A binder for this site on the plasmid stabilization protein from Acidobacteriota has to cope with mixed chemistry. A loop rich in lysine and arginine lies near acidic residues on the helices and aliphatic and aromatic side chains on the strands, and any charge that is covered without a partner loses its favorable contact with water.

The target sequence is: MSQTSSPAHTKVAFKILFTEDALIDLEIILDYIRADDPEAAARFGNALLNHIELLATFPHIGAPVKQRKRVRKVLHTPVRIYYRIHEAKQIIEILHFWHTARQEPNF

The starting design is an antibody Fv: VH: EVQLVESGGGLVQPGGSLKLSCAASGFTFSDYEMNWVRQAPGKGLEWVARIENKNDNYDTYYADSVKDRFTISRDDSKNTAYLQMNNLKTEDTAVYYCARFDDDFSQLSEYWGQGTLVTVSS VL: QTVVTQEPSLTVSPGGTVTLTCGSSTGAITKFHDVNWVQQKPGQAPRGLIGSTNKRISGTPARFSGSLLGGKAALTLSGVQPEDEAEYYCLLSSKDSDVFGGGTKLTVL

All structures here, and all judgments of whether a change strengthens, weakens or preserves binding, come from computation rather than measurement. Binder residues carry H: or L: for the heavy or light chain, target residues have no prefix, and numbering is sequential along each chain. Each mutant is made from, and compared with, the best design so far, called the parent sequence.

## Mutant 1

Against the target, the L:F32D/L:S93E form is predicted to perform far worse than the parent sequence. In the parent, L:Phe32 of CDR-L1 rests against His96, Trp98, Pro105 and Phe107 and makes a backbone hydrogen bond to Arg68, while L:Ser93 of CDR-L3 only grazes Gln67 and Lys69. The mutant cannot be placed reliably on the target. Putting a carboxylate into a largely nonpolar patch is a likely cause, though L:S93E may contribute.

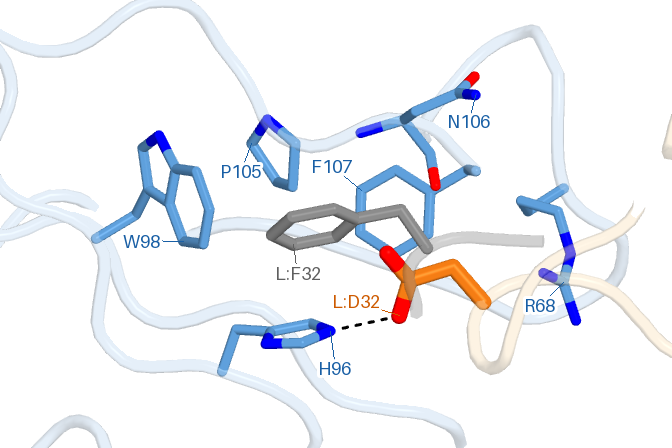
L:F32D is shown near His96, Trp98, Pro105 and Phe107, with the old side chain gray, the new one orange and target residues blue. Each close-up shows one of several predicted models, with close polar atoms joined by dashes; a bond that most other predictions lack is treated as absent in the text.

## Mutant 2

The binder is altered by H:E33D/L:S94T, and its predicted grip stays about as it was. H:Glu33 in CDR-H1 forms salt bridges with Lys69 and Arg70; the shorter aspartate keeps only the link to Arg70. L:Thr94, like the serine, just brushes Gln67 and Lys69. The bridge to Lys69 seems dispensable here, and the parent is retained.

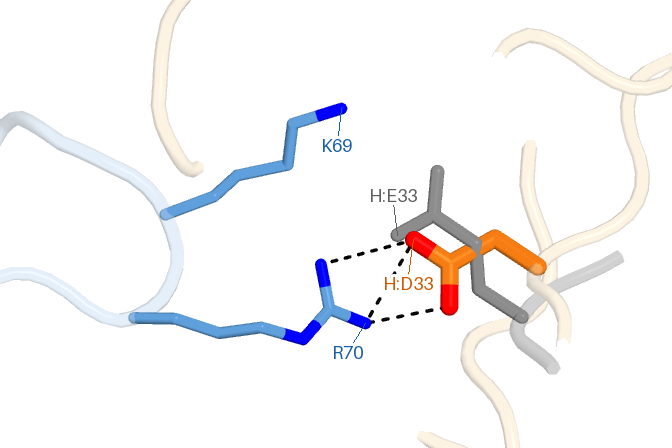
H:E33D is shown with Lys69 and Arg70.

## Mutant 3

According to the structural model, H:N55Y/L:K31R greatly increases binding to the target. In CDR-H2, H:Asn55 lies against Glu87, and the larger tyrosine extends that contact to Ala88. Its neighbor H:Asp56 now also presses against Arg70.

L:Lys31 touches Asp21 and His96 and pairs with Asp25. Arginine gives up the His96 contact in this structure but bridges to both Asp21 and Asp25, as its broad guanidinium group is well shaped to do. Either change could account for the gain, and both are carried forward.

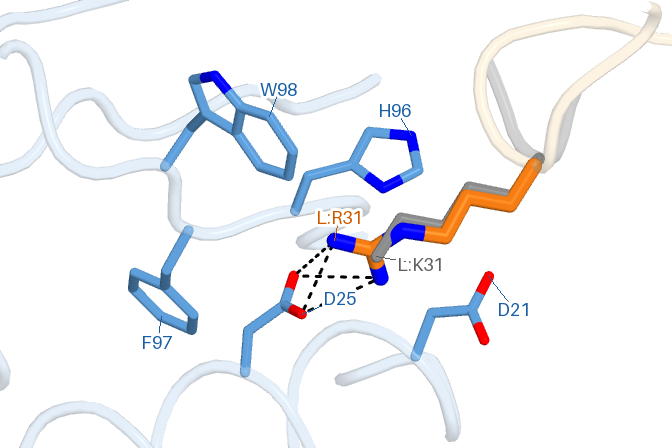
L:K31R is shown with Asp21, Asp25 and His96.

## Mutant 4

The H:S106Y form is expected to perform on a par with the parent sequence. H:Ser106 in CDR-H3 scarcely reaches Leu17, whereas tyrosine lies across Leu17 and Ile91 and hydrogen-bonds to Lys15. H:Phe105 also picks up a contact with Phe18. These contacts look favorable and do not explain the flat result. The change is not kept.

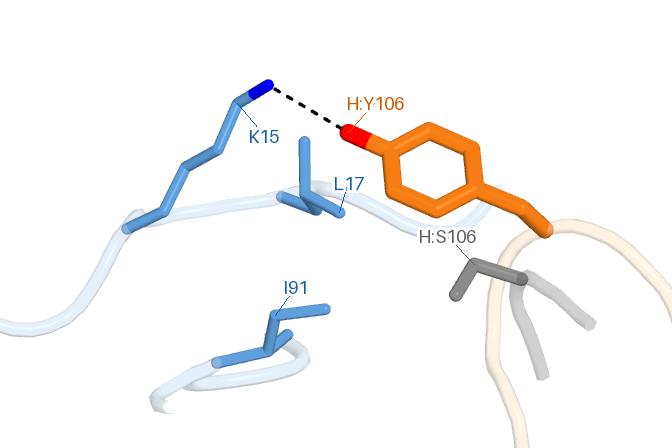
H:S106Y is shown with Lys15, Leu17 and Ile91.

## Mutant 5

With H:D56Y/L:K95Y, the binder's modelled grip on the target loosens. H:Tyr56 still leans on Arg70 and adds Glu87, but cannot replace the aspartate's salt bridge to Arg70. In CDR-L3, L:Tyr95 keeps the lysine's main-chain hydrogen bond with Gln67, while its packing shifts from Lys66, Arg68 and Lys69 to Lys66, Gln67 and Arg68. Removing a negative charge beside this basic loop plausibly costs more than the rings return.

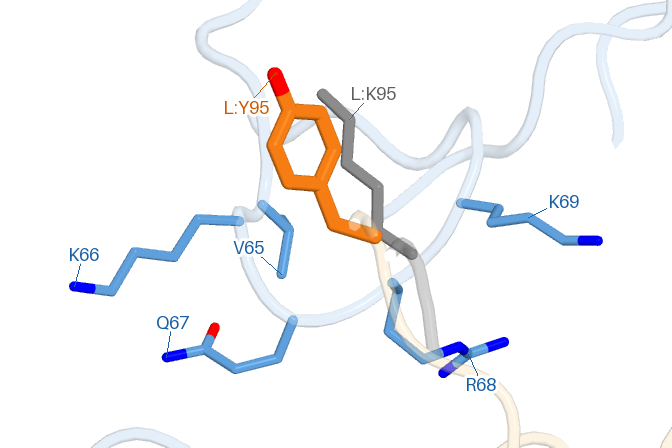
L:K95Y is shown beside the target stretch from Val65 to Lys69.

## Mutant 6

The model indicates that H:E33Q/L:R31W sharply decreases binding. The parent pairs H:Glu33 with Lys69 and Arg70, and L:Arg31 with Asp21 and Asp25. No dependable bound arrangement emerges for the mutant, so its contacts are unknown. Both replacements are neutral, which suggests a loss of charge pairing, and the bulky indole may also be hard to accommodate.

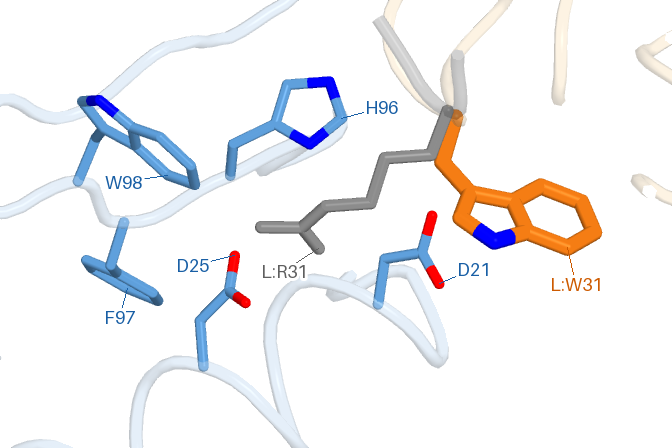
L:R31W is laid onto the parent's pose, near Asp21, Asp25, His96 and Trp98.

## Mutant 7

Against the target, the H:D56S/L:F32Y form is computed to perform far worse than the parent sequence. H:Ser56 loses the aspartate's salt bridge and packing, and hardly meets Arg70. L:Tyr32 retains the phenylalanine's contacts with Arg68, His96, Trp98, Pro105 and Phe107. The lost acid echoes mutant 5, and partly burying a hydroxyl could add a penalty, but the contacts do not settle why the drop is so large.

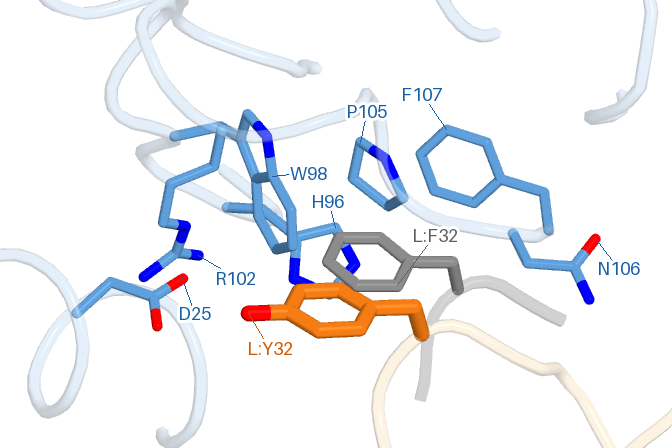
L:F32Y is shown with His96, Trp98, Pro105 and Phe107.

## Mutant 8

The binder is altered by H:Y55F/L:S94N, which leaves its predicted hold essentially unchanged. Phenylalanine covers Glu87 and Ala88 just as tyrosine does, so the hydroxyl appears unnecessary. L:Asn94 stays at the fringe of Gln67 and Lys69, like serine and threonine before it. Neither change is adopted.

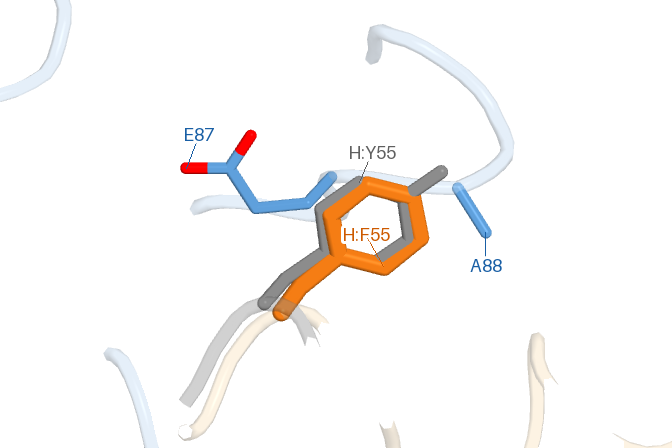
H:Y55F is shown with Glu87 and Ala88.

## Mutant 9

According to the structural model, H:D103G/L:F32D greatly decreases binding. H:Asp103 in CDR-H3 bridges to Arg70 and Arg84, while glycine makes no lasting contact. L:Asp32 loses the ring's packing around Trp98 and only skims Arg68. The binder shifts on the target, and L:Arg31 no longer packs against Asp21. Both mutants containing L:F32D fare very poorly, which points to a need for the ring, although each has a second change.

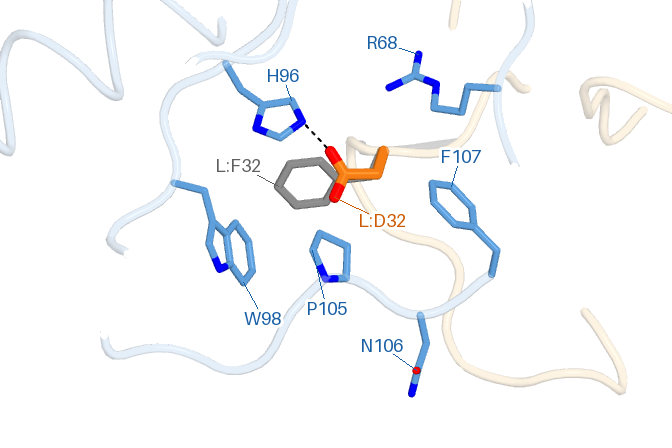
L:F32D is shown with Arg68, His96, Trp98 and Phe107.

## Mutant 10

The H:F105P form is predicted to perform better than the parent sequence. In the parent, H:Phe105 packs only against Glu93; proline sits against Leu17, His86 and Glu93 on the target's strands. Its compact ring may fit this surface more closely and stiffen CDR-H3. The gain comes even though H:Glu52 and H:Asp56 lose their salt bridges to Arg70, so those particular pairings seem not to be essential. This mutant becomes the parent.

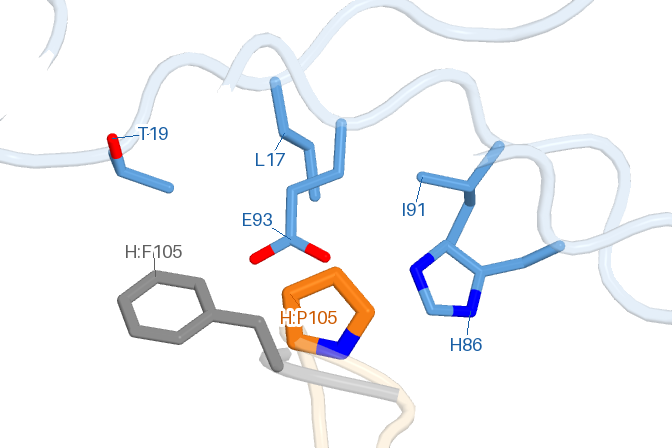
H:F105P is shown with Leu17, His86, Ile91 and Glu93.

## Mutant 11

The binder is altered by H:S106Y/H:L108P, and its computed grip tightens. Where serine just touches Ile91, H:Tyr106 covers Leu17 and Ile91 and hydrogen-bonds to Lys15. Neither leucine nor proline at H:108 has a persistent target contact.

The same tyrosine contacts bring no gain in mutant 4. The difference may lie in how H:Pro108, the inherited H:Pro105, or both shape the loop, and these effects cannot be separated. Both changes enter the parent sequence.

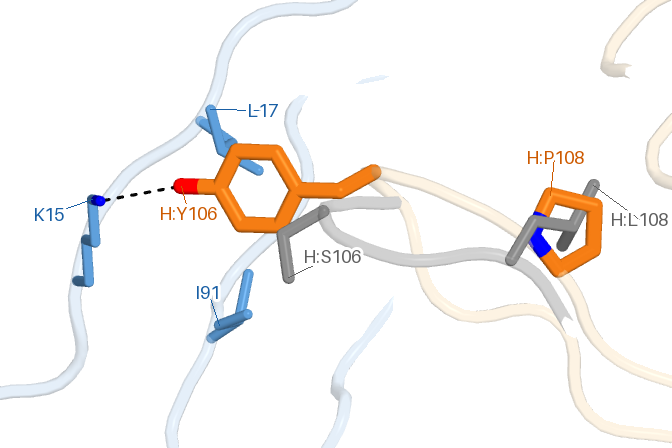
H:S106Y/H:L108P is shown with Lys15, Leu17 and Ile91.

## Mutant 12

In the model, H:D103S/H:D104N strongly decreases binding. The bridges from H:Asp103 to Arg70 and Arg84 and from H:Asp104 to Lys89 disappear, leaving serine in faint contact with His86, and asparagine with His86 and Lys89. H:Asp102 also loses its bridge to Lys89. H:Glu33, H:Glu52 and H:Asp56 now pair with Arg70, but apparently cannot make up for the acids in CDR-H3.

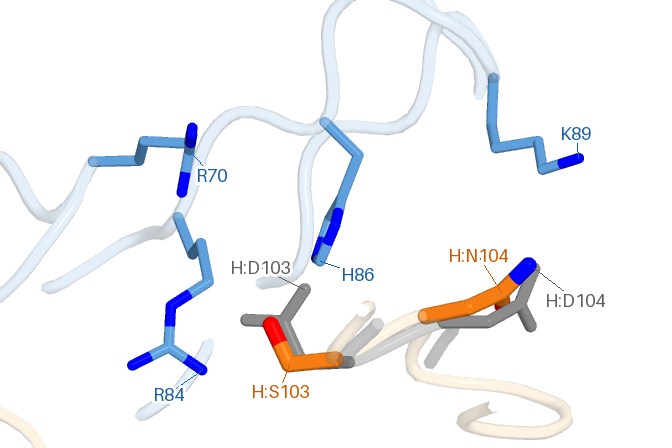
H:D103S/H:D104N is shown with Arg70, Arg84, His86 and Lys89.

## Mutant 13

Against the target, the H:D104E/L:R31H form is expected to perform worse than the parent sequence. H:Glu104 still touches Lys89, but the salt bridge is lost, as is that of H:Asp102, suggesting that length matters as well as charge. L:His31 keeps the contacts that arginine now makes with Asp21 and His96, yet lacks its bridge to Asp25. A new backbone hydrogen bond to His96 and a contact between L:Phe32 and Tyr82 seem insufficient compensation.

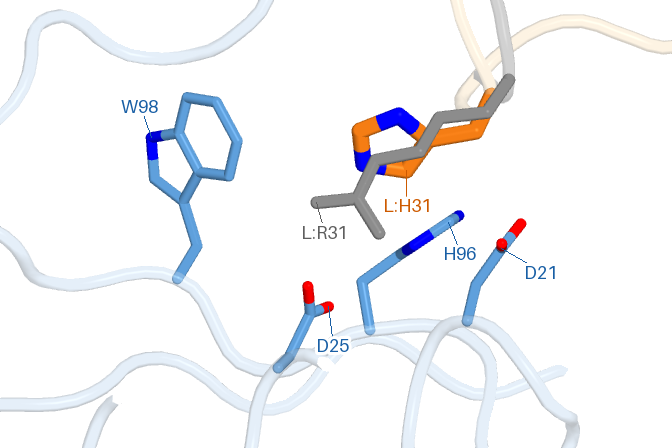
L:R31H is shown with Asp21, Asp25, His96 and Trp98.

## Mutant 14

With L:R31K/L:F32M, the binder's predicted grip is loosened. Lysine preserves the arginine's packing and its Asp25 bridge, and adds a backbone hydrogen bond to His96. Methionine keeps most of the phenylalanine's contacts but loses Trp98. A flexible chain probably fills this aromatic patch less well than a flat ring, though the lysine may share responsibility.

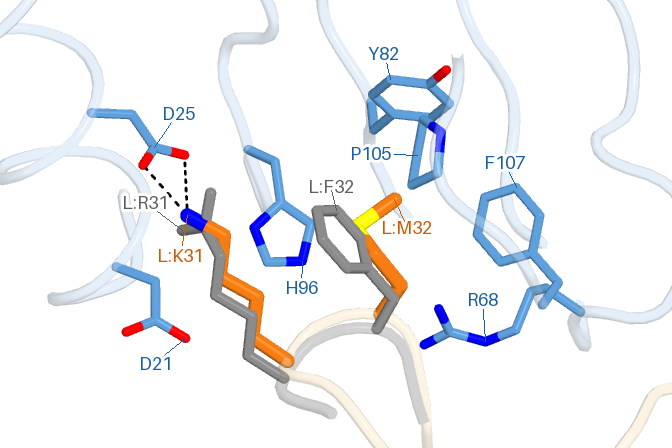
L:R31K/L:F32M is shown with Asp21, Asp25, His96, Pro105 and Phe107.

## Mutant 15

According to the structural model, H:D102Q/L:R31K decreases binding. L:Lys31 makes the same contacts as in mutant 14, while H:Gln102 gives up the aspartate's bridge to Lys89 and finds no stable partner. Elsewhere, H:Asp103 loses Arg84, H:Pro105 loses Glu93 and H:Arg50 stops packing against Lys69, although H:Glu33 and H:Asp56 gain bridges to Arg70 and L:Phe32 reaches Tyr82. A less well seated CDR-H3 is a reasonable reading, but a cost from lysine remains possible.

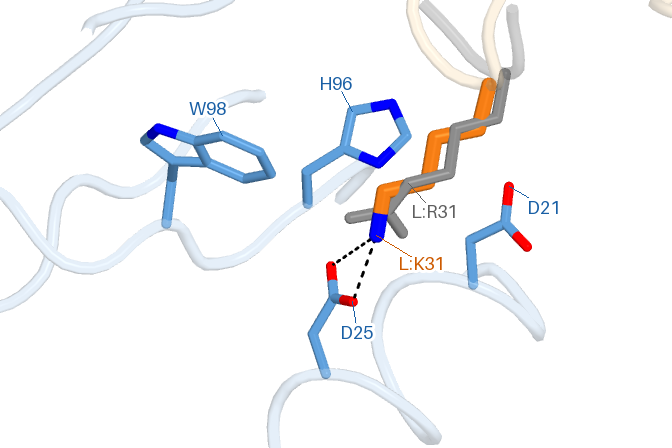
L:R31K is shown with Asp21, Asp25, His96 and Trp98.

## What the target asks of a binder

The best design is mutant 11, which carries H:N55Y/H:F105P/H:S106Y/H:L108P/L:K31R. It is predicted to bind far better than the start, and its interface is modelled with confidence.

Its sequence is: VH: EVQLVESGGGLVQPGGSLKLSCAASGFTFSDYEMNWVRQAPGKGLEWVARIENKYDNYDTYYADSVKDRFTISRDDSKNTAYLQMNNLKTEDTAVYYCARFDDDPYQPSEYWGQGTLVTVSS VL: QTVVTQEPSLTVSPGGTVTLTCGSSTGAITRFHDVNWVQQKPGQAPRGLIGSTNKRISGTPARFSGSLLGGKAALTLSGVQPEDEAEYYCLLSSKDSDVFGGGTKLTVL

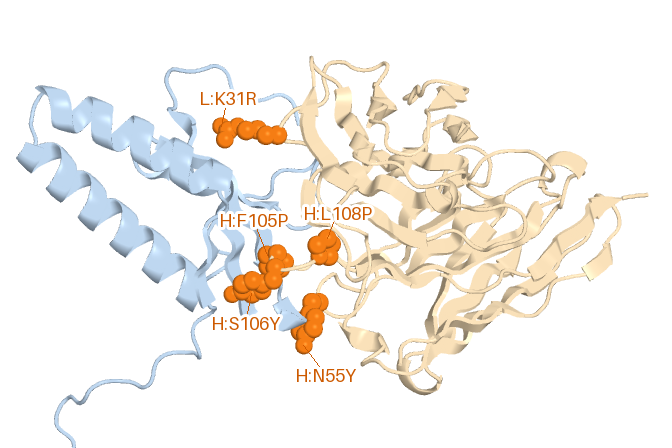
The final complex is shown with the target pale blue, the binder pale orange and the side chains that differ from the start as orange spheres.

The predictions favor aspartates at H:102, H:103 and H:104, facing Arg70, Arg84 and Lys89. Next to them they favor proline at H:105, the only change shown to help on its own, against Leu17, His86, Ile91 and Glu93, and tyrosine at H:106 in combination with proline at H:108. In CDR-H2, the preferred designs have an aromatic ring at H:55, with tyrosine and phenylalanine about equal, and keep aspartate at H:56 near Arg70. Either acid appears to serve at H:33.

On the light chain, the predictions favor arginine at L:31 beside Asp21 and Asp25, and phenylalanine at L:32 against His96, Trp98, Pro105 and Phe107, while L:94 tolerates small polar residues. Since most mutants combine changes, the cautions are inferences: avoid neutralizing the acids that face the target's basic residues, lengthening H:Asp104, removing the positive charge at L:31, or replacing L:Phe32 with a charged, hydroxyl-bearing or flexible side chain.